Engineer: The target is a universal stress protein family protein from Eubacteriales: MQLKENTMICVTQQKTCARLIKTGVQIQEKQGGNIFVVHVAPIGWNILGNSKEGEALDYLFDISKEVGAHMTVLRSSEVVKTIIDFCEKHAIRTIVLGESREKSADNNVIAKLSKKIGNSIDIKVLATD

The starting design is a 63-residue minibinder: MLTEEERKFLRNIKHPILREWLRAFLRGERAELIAEGYRVVFRVERKGDSEVAELSFIPLERQ

Predicted structure:
Amino acid sequence: MQLKENTMICVTQQKTCARLIKTGVQIQEKQGGNIFVVHVAPIGWNILGNSKEGEALDYLFDISKEVGAHMTVLRSSEVVKTIIDFCEKHAIRTIVLGESREKSADNNVIAKLSKKIGNSIDIKVLATD
Amino acid sequence: MLTEEERKFLRNIKHPILREWLRAFLRGERAELIAEGYRVVFRVERKGDSEVAELSFIPLERQ
């Protein structure tokens, strides 16, 4: 049996990624395993969420490298399914996500994930306001 | 093939290895190689009407 010990940090915007990654590192320090920094964007959207998108990805790459995390960029028409598949593929025990009043799409993803996987994967939600 | 928005995005990426692999990602190309301490994987998977494009940077060394 393969142990579920890994932490996925799901990042949609630069402004929240440092806090999410810090939380993910704290989780990894307690439970072990690898950290996966994952940015998921729908097909038809830019993989970028703000006006300084290049700087955001450069920053994400820098901080992922600093903490020794895997960095993955996913572009998908089925965001929730893609996250669930990623979790199964990489033995994810904990998902760290950001919640925002400004981005209702992020909150919708959180609700759908909680509904579908609430028995075997921990979901940690941080307020990003 | 790339939109003007995608080209502008790539011009603003400062890390060359990230820029080149994001270019492949946006073009839908499949690639895997070792560079700058990373195993870099790009693949596209289609299942029916769904498509997932993945670009992963996997650290090689944790000793």
């Amino acid at each position: 049996m393969q142990l579920k010990e890994n932490t996925m940090i799901c990042v949609t915007q630069q402004k929240t990624c440092a806090r999410l990654i810090k939380t993910g590192v704290q989780i990894q320090e307690k439970q072990g395993g690898n950290i996966f920094v994952v940015h998921v964007a729908p097909i038809g959207w830019n993989i970028l969420g703000n006006s300084k998108e290049g700087e955001a990805l450069d920053y994400l790459f820098d901080i992922s490298k600093e903490v020794g995390a895997h960095m993955t960029v996913l572009r998908s028409s089925e965001v929730v399914k893609t996250i669930i598949d990623f979790c199964e593929k990489h033995a994810i025990r904990t998902i760290v996500l950001g919640e925002s009043r400004e981005k209702s799409a992020d909150n919708n993803v959180i609700a759908k994930l909680s509904k579908k996987i609430g028995n075997s994967i921990d979901i940690k939600v941080l307020a990003t306001d | 093939m790339l939109t003007e928005e995608e080209r502008k995005f790539l011009r603003n990426i400062k890390h060359p290895i990230l820029r080149e692999w994001l270019r492949a990602f946006l073009r839908g190309e499949r690639a895997e190689l070792i560079a700058e301490g990373y195993r870099v994987v790009f693949r596209v998977e289609r299942k029916g009407d769904s498509e997932v494009a993945e670009l992963s940077f996997i650290p090689l060394e944790r000793q």

How does it sit?

Analyst: Every structure and outcome here is a computed prediction, not a laboratory measurement. The binder's third strand pairs with a target strand, its A53, L55 and F57 making backbone hydrogen bonds to target R75, V73 and M71. Binder S56 hydrogen-bonds to target T72. Alongside, binder I17 and L18 rest on F61 in a target helix, while the backbone of binder loop residues K14 and H15 bonds to target D58.

Engineer: Would E54L be a step backward for this binder?

Analyst: No, the prediction is more like standing still. Binder E54, on the third strand, lies against target T72 and L74 and forms a salt bridge with target K89. The mutant's placement is too uncertain to say what leucine does. The starting design remains the current lead.

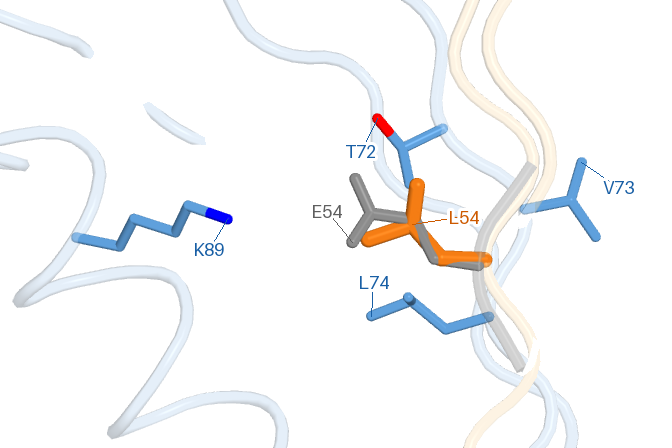
E54L with target T72, V73, L74 and K89, showing the old side chain in gray, the new in orange and target residues in blue. Dashes in these pictures mark polar contacts in a single prediction; a bond that most other predictions lack is treated as absent in the text.

Engineer: With K14R+S50D, is binding tightened or loosened?

Analyst: Tightened, by the look of the prediction. On the third strand, binder S50 only grazes the target, whereas D50 hydrogen-bonds to target S76 and S77, including the latter's backbone. Binder R14 keeps lysine's contacts with target D58. A carboxylate plausibly suits these hydrogen-bond donors, though neither mutation is tested alone. Both carry forward.

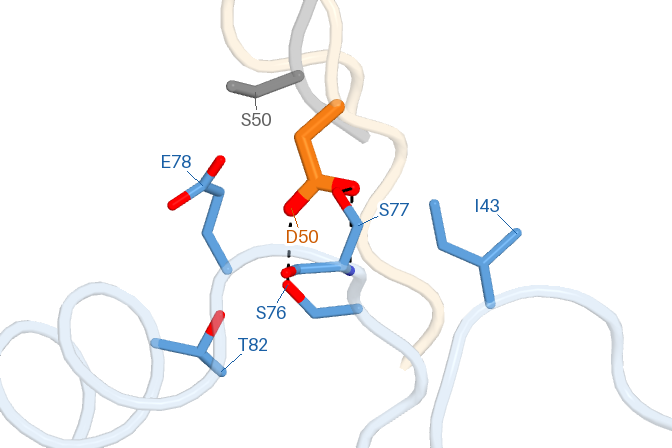
S50D with target S76, S77 and E78.

Engineer: True or false: F9V+A24R would outperform the current lead.

Analyst: True, it is predicted to, and both mutations stay. In the first helix, binder F9 leans on target I47, while the smaller valine only brushes that area. Binder position 24, in the second helix, has no lasting target contact either way. The contacts don't explain the gain.

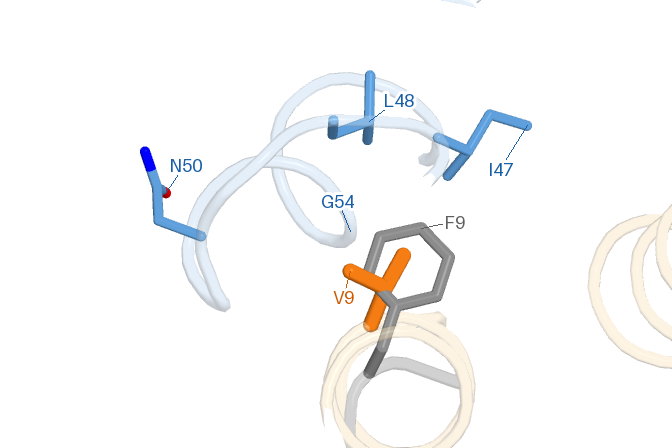
F9V with target I47, L48, N50 and G54, the old binder overlaid on the new pose.

Engineer: Tell me whether A53L affects binding.

Analyst: It seems to: predicted binding improves. Binder L53 keeps the backbone bond to target R75 and now also nestles against that residue, probably because leucine can reach the arginine's nonpolar stem. Binder E51 gains a salt bridge to the same arginine. This mutant becomes the current lead.

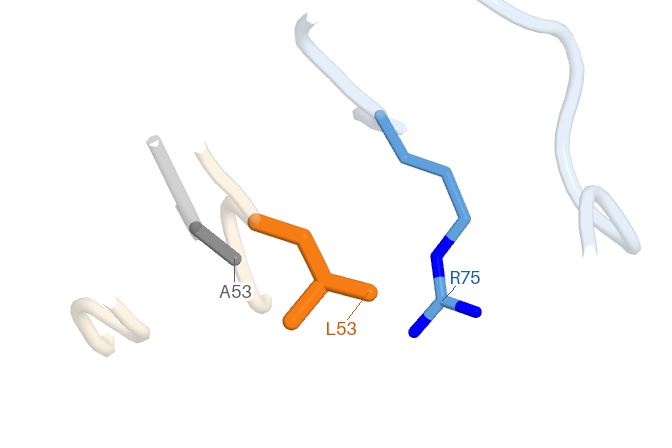
A53L with target R75.

Engineer: If V9T+S56Y were the only difference from the current lead, would binding remain the same?

Analyst: No, it is expected to fall sharply. Binder T9 trades valine's contact with target N50 for a hydrogen bond to the backbone of target L48. Binder Y56 presses against target T72 and H90 but loses serine's hydrogen bond. The ring may be too bulky here, although either mutation could be responsible. Neither is kept.

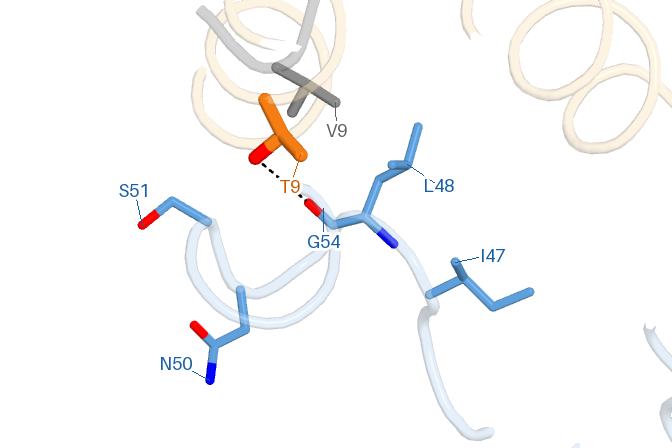
V9T with target I47, L48, N50, S51 and G54.

Engineer: Would E6D+R14K be a step backward?

Analyst: Yes, modelled binding worsens, so the current lead stands. Binder R14 now forms salt bridges with target D58 and D62, which lysine loses. In the first helix, binder D6 gives up glutamate's faint touch on target L48. Arginine's broad charged tip may span the acidic pair better, but its effect isn't isolated.

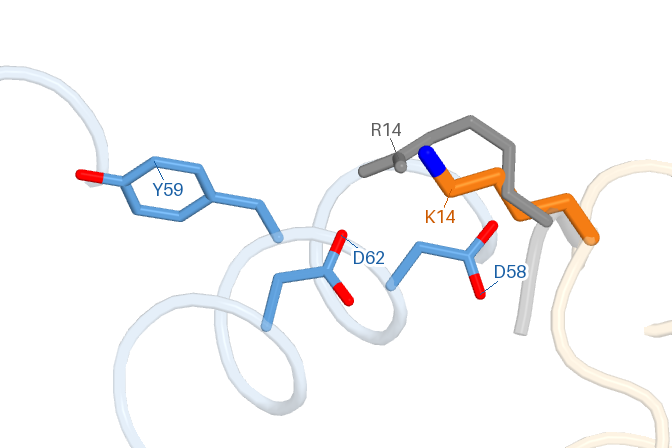
R14K with target D58, Y59 and D62.

Engineer: Does I17A+L53A tighten binding or loosen it?

Analyst: It loosens it, going by the prediction, and is set aside. Binder A17 scarcely reaches target F61, where isoleucine rests, and binder A53 retains only the backbone bond to target R75. Undoing the earlier leucine gain probably accounts for at least part of the decline.

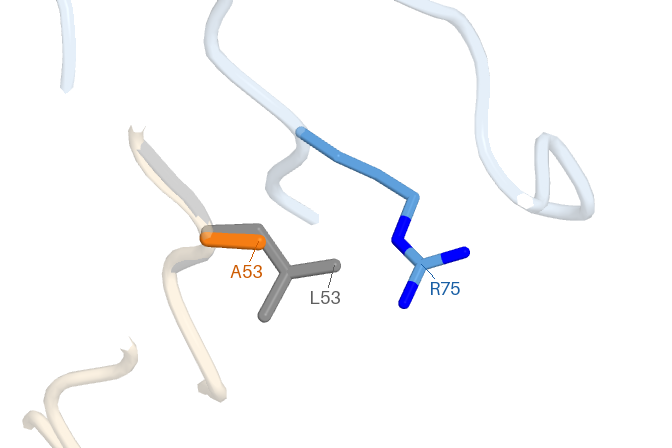
L53A with target R75.

Engineer: True or false: F57L would outperform the current lead.

Analyst: False, it is predicted to underperform, so binder F57 stays. Leucine still touches target F61 and M71 and preserves the strand pairing, while contacts shift elsewhere. The aromatic ring may simply fill this nonpolar space more completely.

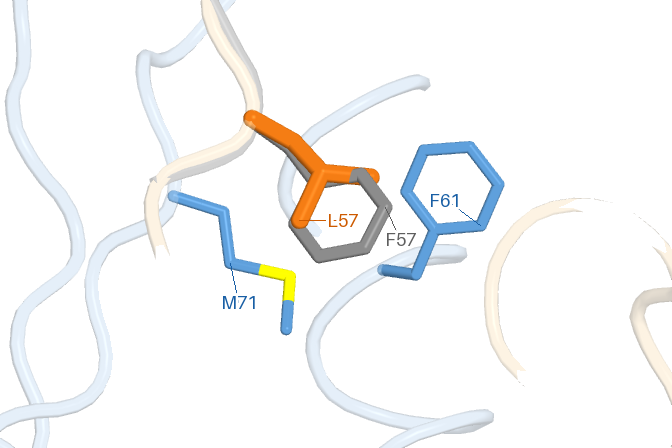
F57L with target F61 and M71.

Engineer: Tell me whether I17L+L22Y affects binding.

Analyst: It appears to: computed binding improves. Both sit in the binder's second helix. L17 loses isoleucine's contact with target F61, and Y22 meets target L57 where leucine meets target I47. Binder E6 gains a salt bridge to target R75, and binder F25 reaches target V73. The helices may be settling more favorably, with neither mutation separately to credit. Both join the current lead.

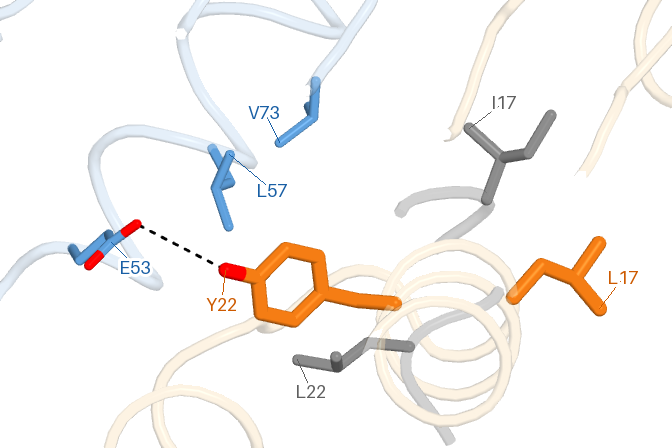
L22Y and I17L with target E53, L57 and V73, the old binder overlaid on the new pose.

Engineer: If S56T were the only difference, would binding remain the same?

Analyst: No, it is predicted to drop steeply. Binder T56 loses serine's hydrogen bond to target T72 and only skims target H70 and M71. Threonine still has a hydroxyl, so the inference is that its extra methyl fits poorly on the paired strand. Serine stays.

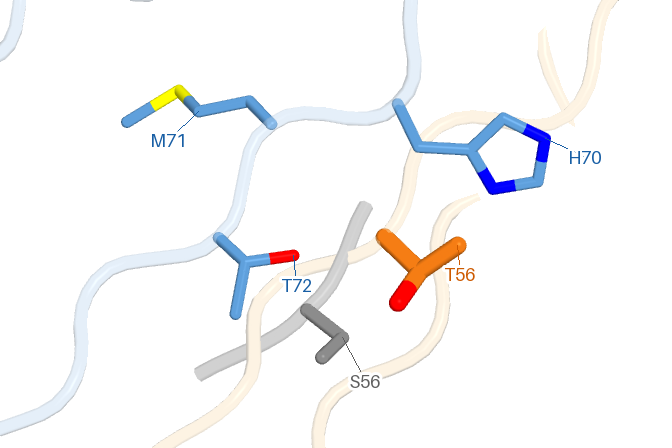
S56T with target H70, M71 and T72.

Engineer: Would K47R+S56T be a step backward?

Analyst: Yes, a long one in predicted binding, and both are dropped. On the second strand, binder R47 keeps lysine's salt bridge to target D85 but approaches the positive charge of target K81. Binder T56 does bond to target T72 here, so preserving that bond is apparently not enough.

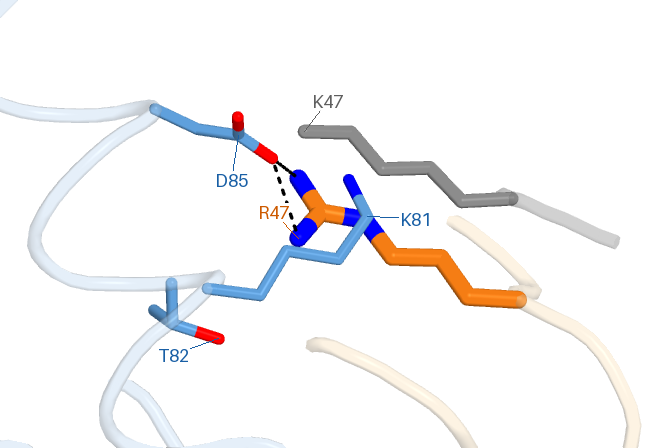
K47R with target K81, T82 and D85.

Engineer: With L53Y+L55Y, is binding tightened or loosened?

Analyst: Greatly loosened, as modelled. Both tyrosines keep their backbone bonds, but binder Y53 rests on target I43 instead of R75, and binder F25 loses target V73 and R75. Two large rings may crowd the strand's surroundings. The leucines stay.

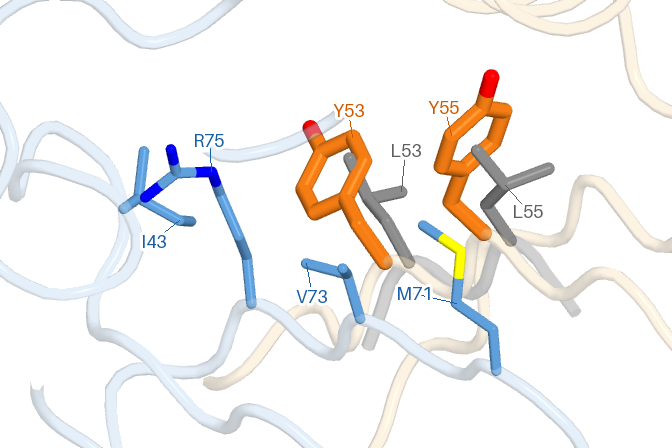
L53Y and L55Y with target I43, M71, V73 and R75.

Engineer: True or false: R14N would outperform the current lead.

Analyst: False, the two are predicted to tie. Binder N14 keeps the backbone bond to target D58 and adds a side-chain hydrogen bond to it. A positive charge therefore seems dispensable here, though R14 is retained.

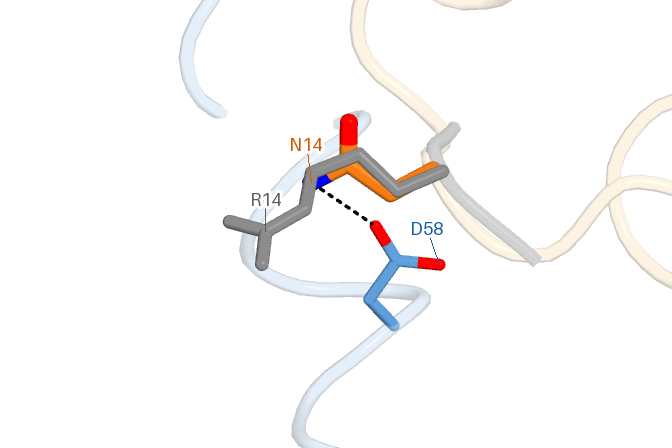
R14N with target D58.

Engineer: Tell me whether E36G+S56T affects binding.

Analyst: It seems to: computed binding weakens greatly. Glycine at binder loop position 36 removes a salt bridge to target K65, while binder T56 keeps the bond to target T72. S56T alone is already very costly, so glycine's share is unclear. Neither carries forward.

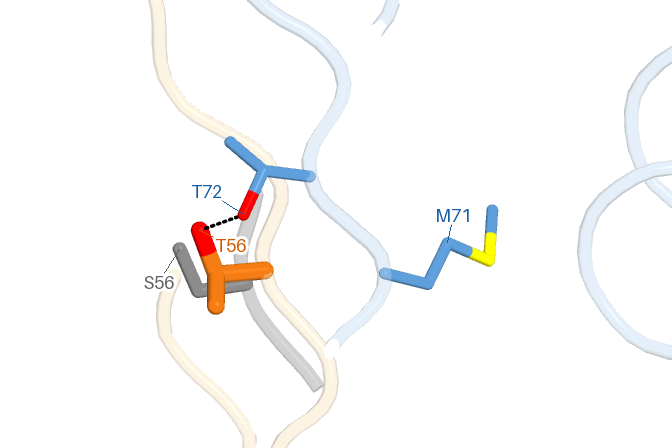
S56T with target M71 and T72.

Engineer: If Y22W+S56V were the only difference, would binding hold steady?

Analyst: No, a large decrease is predicted. Binder W22 adds target I47 and V73 to tyrosine's contact with L57, but binder V56 has no hydroxyl to offer target T72. Valine is branched like threonine, making it the likelier cause, though that is unproven. The current lead is unchanged.

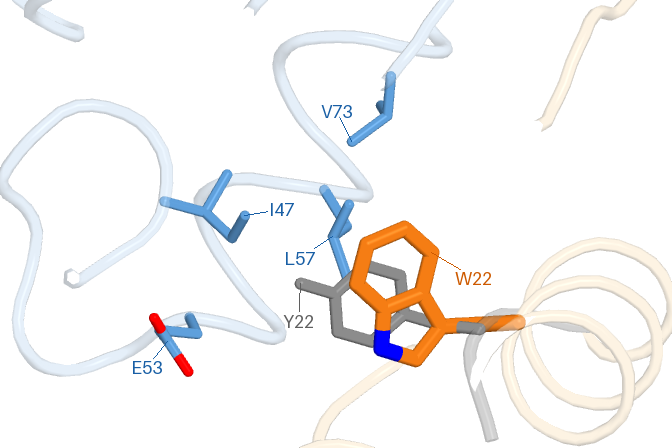
Y22W with target I47, E53, L57 and V73.

Engineer: Would W21I+E36F be a step backward?

Analyst: Yes, predicted binding worsens. In the second helix, binder I21 loses tryptophan's light touch on target F61, and binder F36 forfeits the salt bridge to target K65. Neither finds a steady replacement contact, so either loss could matter. Both are discarded.

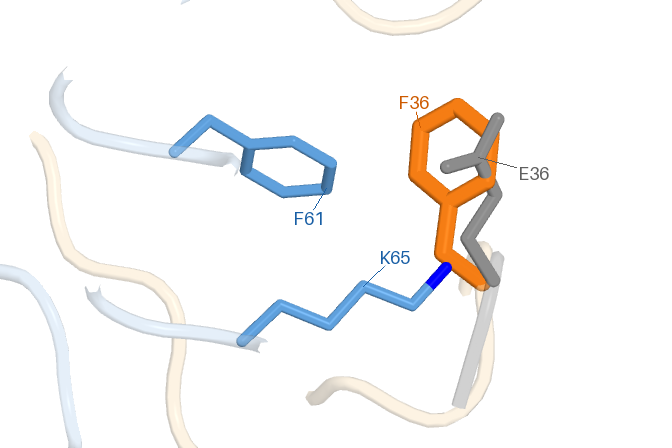
E36F with target F61 and K65.

Engineer: Which design comes out best overall?

Analyst: The one carrying F9V+K14R+I17L+L22Y+A24R+S50D+A53L, with a confidently modelled interface and far better predicted binding than the start: MLTEEERKVLRNIRHPLLREWYRRFLRGERAELIAEGYRVVFRVERKGDDEVLELSFIPLERQ

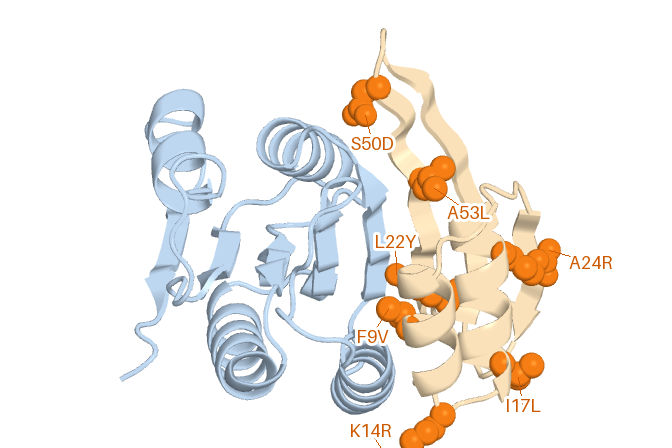
The final complex, with the target in pale blue, the binder in pale orange and side chains that differ from the start as orange spheres.

Engineer: What does this target want from a binder?

Analyst: The predictions favor a strand paired with target M71, V73 and R75. Single mutations give the clearest guidance: leucine over alanine at binder position 53, against target R75; serine at 56, bonding to target T72; and phenylalanine over leucine at 57, against target F61 and M71.

With less direct support, they favor binder L18, Y22 and F25 covering nonpolar target L57, F61 and V73, and a loop backbone that bonds to target D58, with arginine or asparagine at binder position 14. Around that core, binder D50 hydrogen-bonds to target S77, and binder E6, E36 and K47 complement the charges of target R75, K65 and D85.

Above all, the predictions argue against enlarging binder S56: every mutant with threonine, valine or tyrosine there fares far worse. They also disfavor tyrosines at binder positions 53 and 55 together, even with the backbone pairing intact.